Interviewer: The target is a DUF3055 family protein from Bacillales: MEKYIVLTNKDTFQTVLENEGLEPVETYHFYFFDKLKSKYTIAKVLDDSIKIQLFEEYEGKEYVNHIGVKFFETFGTIEAAREELNEIVKASGNSEDSQHSKLVKSEDVAV

The starting nanobody, numbered sequentially along its chain, is: AVQLQASGGGFVQPGGSLRLSCAASGFTNGVYDDNWFRQAPGKEREFVSEILSSGYTTYYADSVKGRFTISRDNSKNTVYLQMNSLRAEDTATYYCAKSYLNILRQLEIIYWGQGTQVTVSS

Structure prediction before any mutation:
């Protein structure tokens, strides 16, 4: 069975996409009030046993975590992952969010 | 329940100052960015300022740059907007917003506070 995961990169939170157990497939840029907030990458999981490396900046400190892919939310199809991205944007809390939120597919995967 | 409460609005003369506060409750661990927006009657809501989760990176709309300062006190779960050299065109309802990222779901949710009115006499 195929397995897909959505991974997020933003200024203060970076997910390492270079991983032999992951195949990045599509990347989307999330804009909020015309400002780039986040990049979302849909990746195919090639190896369920991998850990994903994460960097978080908080209060001037950098935190590094390694979290097994099994702890992340995953999807059985790429279409399900795409739908989740759309629902995240549309369901972000109120009608004001939906008027000022958009996803734009990147021409370059992981960029 | 997650709640944001903006306060500190009021009536002020041109050239005056106000300090807005946005107190947050019900939030847990996660990646948070904090924002101020404003909306004048009959106009679209517009971006005013942002402070990223690091606490060091800040952004301002061109119309307020040099006059407004955003800051955050994580020990009090409170975000501030110091507004100096106020002008009639700064008259608006001001809203705080908090962007929250859940790491395992990779879900970014935006929470809005109730507005606080700022009125600058003309």
């Amino acid at each position: 069975m195929e397995k897909y995961i959505v991974l997020t990169n933003k200024d203060t939170f970076q997910t390492v996409l270079e991983n032999e157990g992951l195949e990045p497939v599509e990347t989307y840029h999330f804009y909020f009030f015309d400002k780039l907030k986040s990049k979302y990458t849909i990746a195919k999981v090639l190896d369920d046993s991998i850990k994903i490396q994460l960097f978080e900046e908080y209060e001037g400190k950098e935190y590094v975590n390694h979290i097994g892919v099994k702890f992340f939310e995953t999807f059985g199809t790429i279409e399900a992952a795409r739908e989740e991205l759309n629902e995240i944007v549309k369901a972000s809390g109120n009608s004001e969010d939906s008027q000022h939120s958009k996803l734009v597919k990147s021409e370059d995967v992981a960029v | 329940a997650v709640q944001l409460q903006a306060s500190g609005g009021g009536f002020v003369q041109p050239g005056g100052s106000l300090r807005l506060s946005c107190a947050a409750s019900g939030f847990t661990n996660g990646v948070y960015d904090d924002n101020w927006f404003r909306q004048a009657p009959g106009k679209e809501r517009e971006f005013v300022s942002e402070i990223l989760s690091s606490g060091y990176t800040t952004y301002y709309a061109d119309s307020v740059k040099g006059r407004f300062t955003i800051s955050r006190d994580n020990s009090k779960n409170t975000v501030y907007l110091q507004m100096n050299s106020l002008r009639a065109e700064d008259t608006a309802t001001y809203y705080c917003a908090k962007s929250y990222l859940n790491i395992l779901r990779q879900l970014e949710i935006i929470y809005w506070g109730q507005g606080t009115q700022v009125t600058v006499s003309s």

Designer: All structures and binding effects here are computed predictions, untested by experiment.

Interviewer: In the binder's CDR1, Asp33 forms salt bridges with target Lys10 and Lys37. Would ordering D33I give me a better binder?

Designer: No, a worse one is predicted, so the starting design remains our reference. Isoleucine rests against target Thr12 but cannot pair with the lysines, which probably explains the drop. Binder Ser53 and Ser54 each lose a hydrogen bond too.

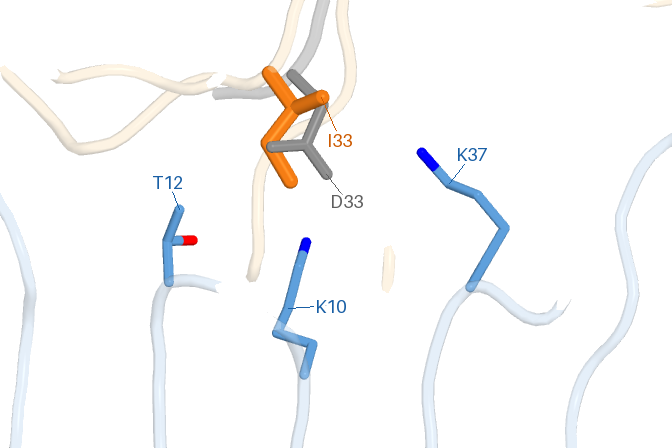
D33I beside target Lys10, Thr12 and Lys37, with the old side chain gray, the new one orange and target residues blue. In every panel, a dashed line is a polar contact in that particular model; the description keeps to bonds found in a majority of the models.

Interviewer: Ser53 in CDR2 hydrogen-bonds to target Thr12 and the backbone of Glu57. Hypothetically, would S53A make binding worse or better?

Designer: Far worse, by prediction. The mutant has no reliable docked position, which suggests that serine's small, polar side chain fits this spot closely.

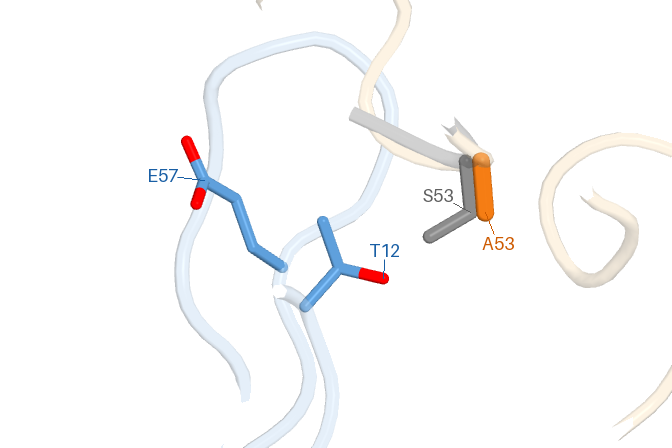
S53A overlaid on the reference pose, with target Thr12 and Glu57.

Interviewer: Leu107 in CDR3 lies against target Ile88. Does L107I sacrifice binding strength?

Designer: No, predicted strength improves, and this becomes the reference. Isoleucine touches both Glu84 and Ile88 on a target helix, and the backbone of binder Glu108 gains a hydrogen bond to target Tyr40. Branching nearer the backbone may suit this surface better.

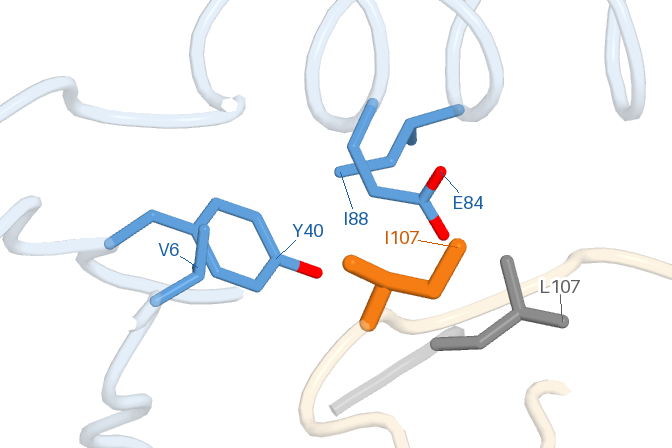
L107I with target Val6, Tyr40, Glu84 and Ile88.

Interviewer: Ile110, also in CDR3, contacts target Phe32. Does I110V weaken the interaction?

Designer: Yes, the modeled interaction weakens greatly, and no dependable pose emerges. Valine is just one carbon smaller, but that carbon may be needed to reach the aromatic ring.

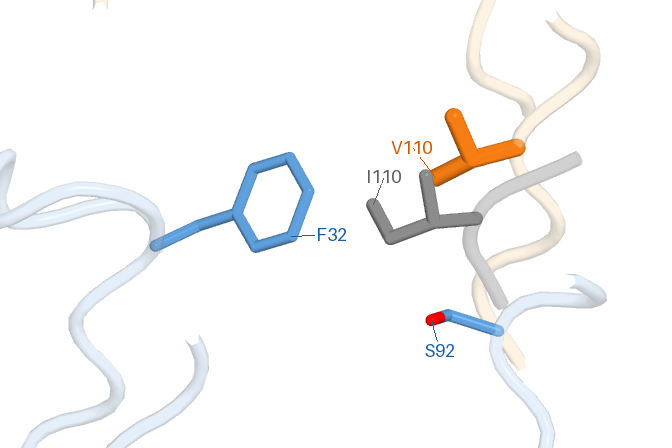
I110V with target Phe32 and Ser92.

Interviewer: CDR3's Leu101 sits against target Thr8 and Phe13. Can you tell me whether L101Q damages the interface?

Designer: Yes, binding is expected to suffer badly. The mutant's placement is uncertain, but a polar amide is probably a poor replacement for leucine against phenylalanine.

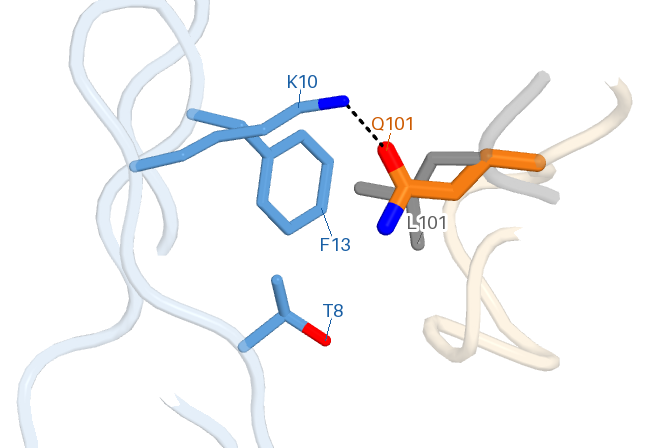
L101Q with target Thr8, Lys10 and Phe13.

Interviewer: Glu50 in CDR2 pairs with target Lys35 and Lys37. Would ordering E50F get me a better binder?

Designer: No, a much worse one is predicted, with no convincing bound arrangement. The likely cost is trading a negative charge for a bulky, neutral ring beside two lysines.

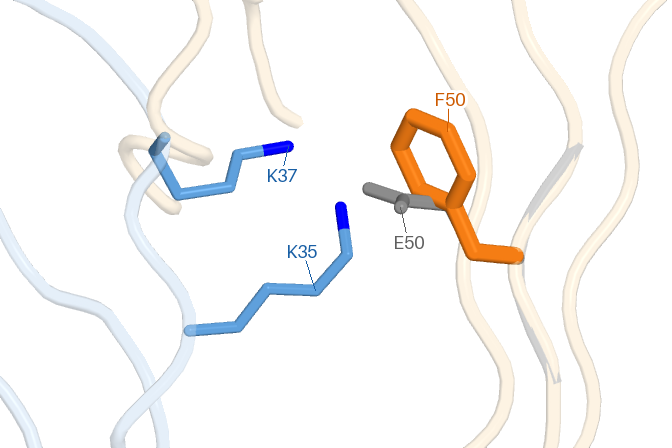
E50F overlaid on the reference pose, with target Lys35 and Lys37.

Interviewer: Ser99 in CDR3 only grazes target Lys10 and Lys37. Would S99L make binding worse or better?

Designer: Better, in the predictions, so S99L joins L107I in the reference. Leucine nestles against target Phe32 and Lys37, plausibly filling space that serine leaves empty. The gain comes even though binder Ile107 loses contact with target Ile88.

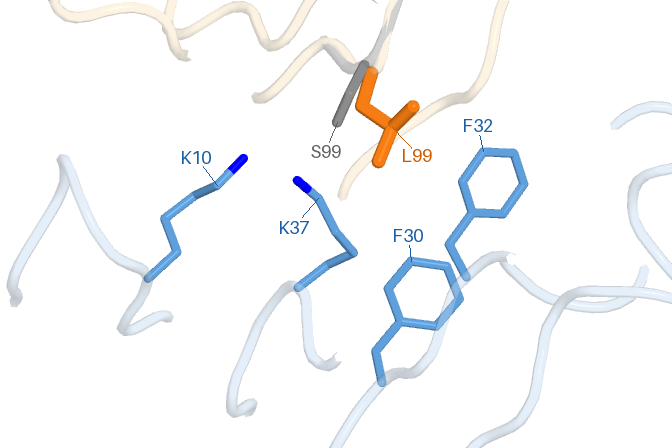
S99L with target Lys10, Phe30, Phe32 and Lys37.

Interviewer: In this reference, binder Ser53 hydrogen-bonds to target Thr12. Does S53N sacrifice strength?

Designer: Yes, a great deal of predicted strength is lost. Yet asparagine keeps the bond to Thr12, and binder Gln106 gains one to target Thr8, so the contacts don't explain it. Perhaps the larger side chain fits awkwardly.

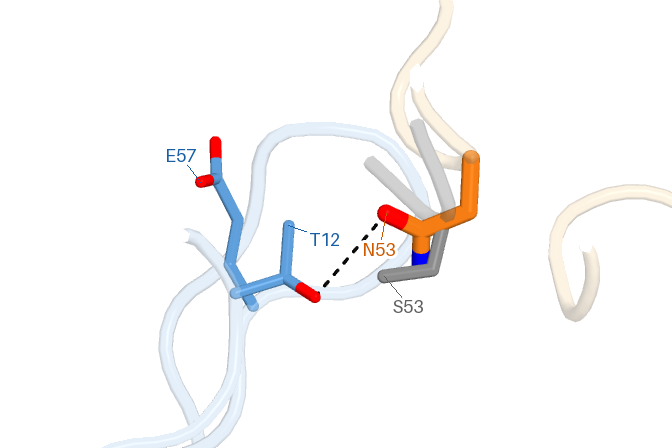
S53N with target Thr12 and Glu57.

Interviewer: Gln106 in CDR3 touches target Val6, Leu7 and Phe72, and hydrogen-bonds with Thr8 through both side chain and backbone. Does Q106V weaken the interaction?

Designer: Yes, the computed interaction weakens sharply, leaving the pose unresolved. Valine lacks glutamine's reach and its amide, which probably anchors the loop to the backbone of the target strand.

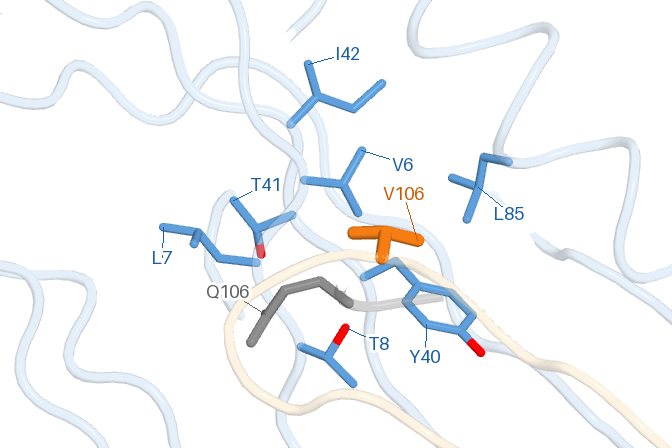
Q106V overlaid on the reference pose, with target residues including Val6, Leu7, Thr8 and Tyr40.

Interviewer: And would Q106F, replacing that same glutamine beside target Thr8, damage the interface?

Designer: Yes, modeled binding suffers heavily. Phenylalanine contacts target Val6, Tyr40, Glu84, Leu85 and Ile88, but the bonds to Thr8 disappear. Binder Arg105 also loses its salt bridge to target Glu84, and binder Ile107 its contacts with Val6 and Glu84. The ring's packing apparently cannot repay those losses.

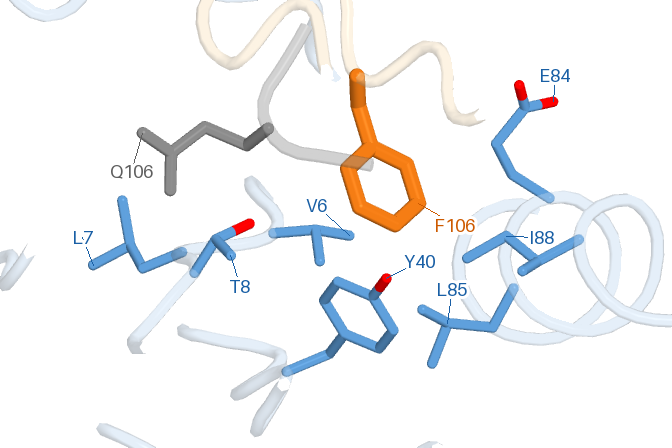
Q106F with target residues including Val6, Thr8, Tyr40, Glu84 and Ile88.

Interviewer: Tyr56 in CDR2 leans on the target loop at Glu59 and Gly60. Would ordering Y56G give me a better binder?

Designer: No, the prediction is a far worse binder. Glycine makes no lasting contact, and binder Val31 loses touch with target Glu56. Removing the ring probably costs packing surface and may loosen CDR2.

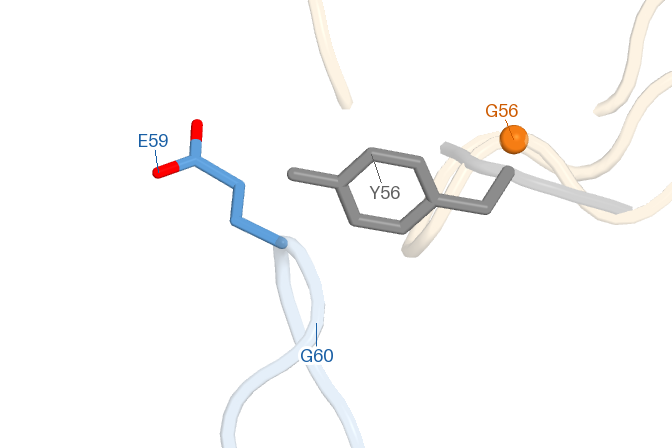
Y56G with target Glu59 and Gly60.

Interviewer: Back at binder Ser53, with its bond to target Thr12, would S53G make binding worse or better?

Designer: Much worse in the models, with no trustworthy pose. Taken with alanine and asparagine, this suggests the position needs both hydrogen bonding and serine's compact shape.

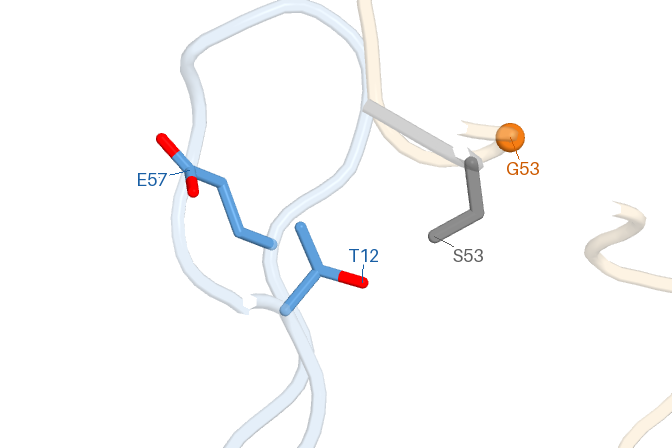
S53G with target Thr12 and Glu57.

Interviewer: Does Y56S, putting serine where the binder's tyrosine meets target Glu59 and Gly60, sacrifice strength?

Designer: Yes, predicted strength falls steeply, and the binder cannot be placed with confidence. A small hydroxyl-bearing side chain evidently isn't enough, so the missing ring again seems responsible.

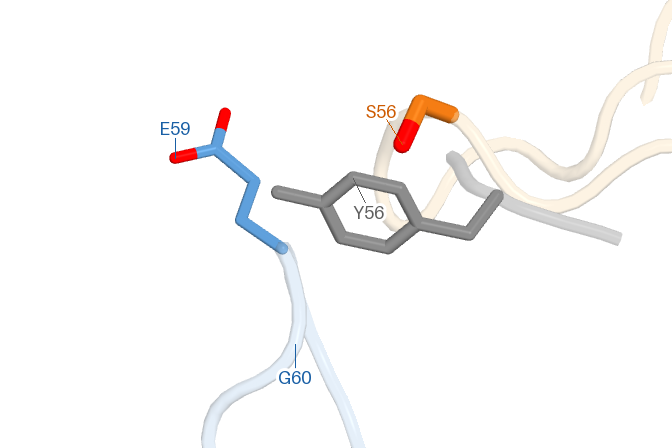
Y56S with target Glu59 and Gly60.

Interviewer: Binder Asp33 still pairs with target Lys10 and Lys37. Does D33Y weaken the interaction?

Designer: Yes, it is expected to weaken severely, and no clear binding mode appears. Like isoleucine, tyrosine removes the charge and adds bulk where the lysines seem to favor a small acid.

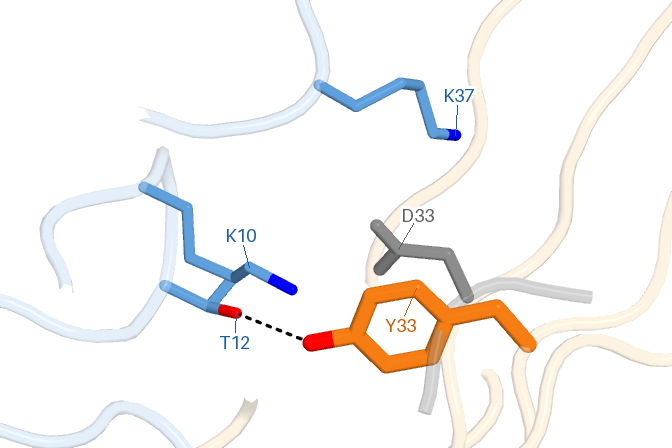
D33Y with target Lys10, Thr12 and Lys37.

Interviewer: Glu108 in CDR3 has a salt bridge to target Lys10 and hydrogen bonds to Ser38 and Tyr40. Can you tell me whether E108R damages the interface?

Designer: Yes, predicted binding suffers greatly. The binder shifts, with arginine touching target Phe30 and Ile88 and hydrogen-bonding to Ser101 and the Ile88 backbone. Some contacts form elsewhere, but binder Asp33 loses its bridge to Lys10, and binder Val31 leaves target Phe13 and Glu56. Reversing the charge beside Lys10 probably drives the rearrangement.

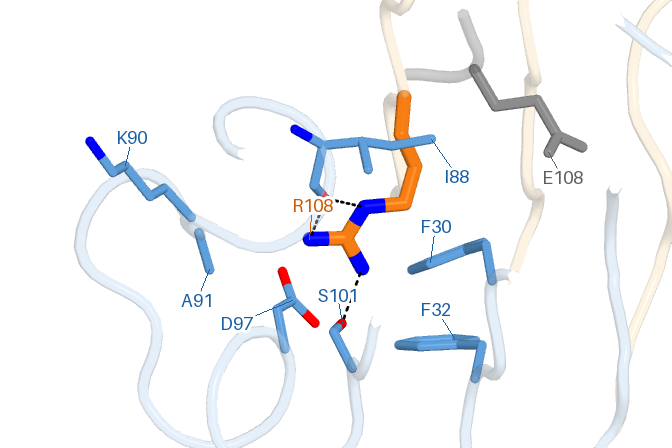
E108R with target residues including Phe30, Phe32, Ile88 and Ser101.

Interviewer: Tyr32 in CDR1 has no consistent contact with the target. Would ordering Y32S give me a better binder?

Designer: Yes, a better one is predicted, and the substitution is kept. Serine has no consistent contact either, so the interface offers no explanation. An effect on the loop's shape is possible.

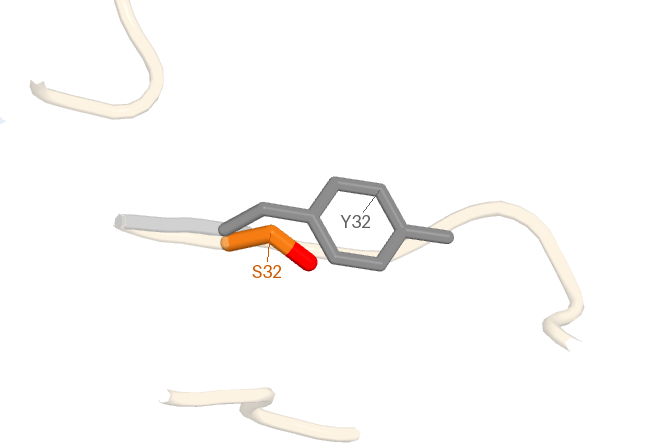
Y32S, with no target residue close enough to be drawn.

Interviewer: Which design comes out best overall?

Designer: The one combining Y32S, S99L and L107I. It has a confidently modeled interface and is predicted to bind far better than the starting design: AVQLQASGGGFVQPGGSLRLSCAASGFTNGVSDDNWFRQAPGKEREFVSEILSSGYTTYYADSVKGRFTISRDNSKNTVYLQMNSLRAEDTATYYCAKLYLNILRQIEIIYWGQGTQVTVSS

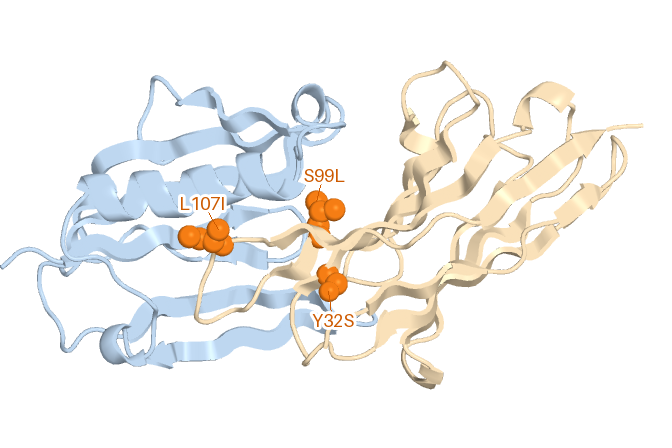
The whole final complex, with the target pale blue, the binder pale orange and the side chains at Y32S, S99L and L107I as orange spheres.

Interviewer: So what does this target want from a binder?

Designer: The predictions favor acids at binder positions 33, 50 and 108, facing target Lys10 and Lys37. They also favor closely fitted hydrophobic side chains in CDR3: Leu99 and Ile110 against target Phe32, Leu101 against target Phe13, and Ile107 against the target helix bearing Glu84 and Ile88. Binder Ser53 and Gln106 supply hydrogen bonds to target Thr12 and Thr8, while binder Tyr56 lays a ring against target Glu57 and Gly60. Away from the contacts, serine is preferred to tyrosine at binder position 32.

They argue against removing or reversing those negative charges, shrinking the binder's Tyr56 or Ile110, making its Leu101 polar, changing the size of its Ser53, or trading its Gln106 for a hydrophobic residue, even one that makes new contacts.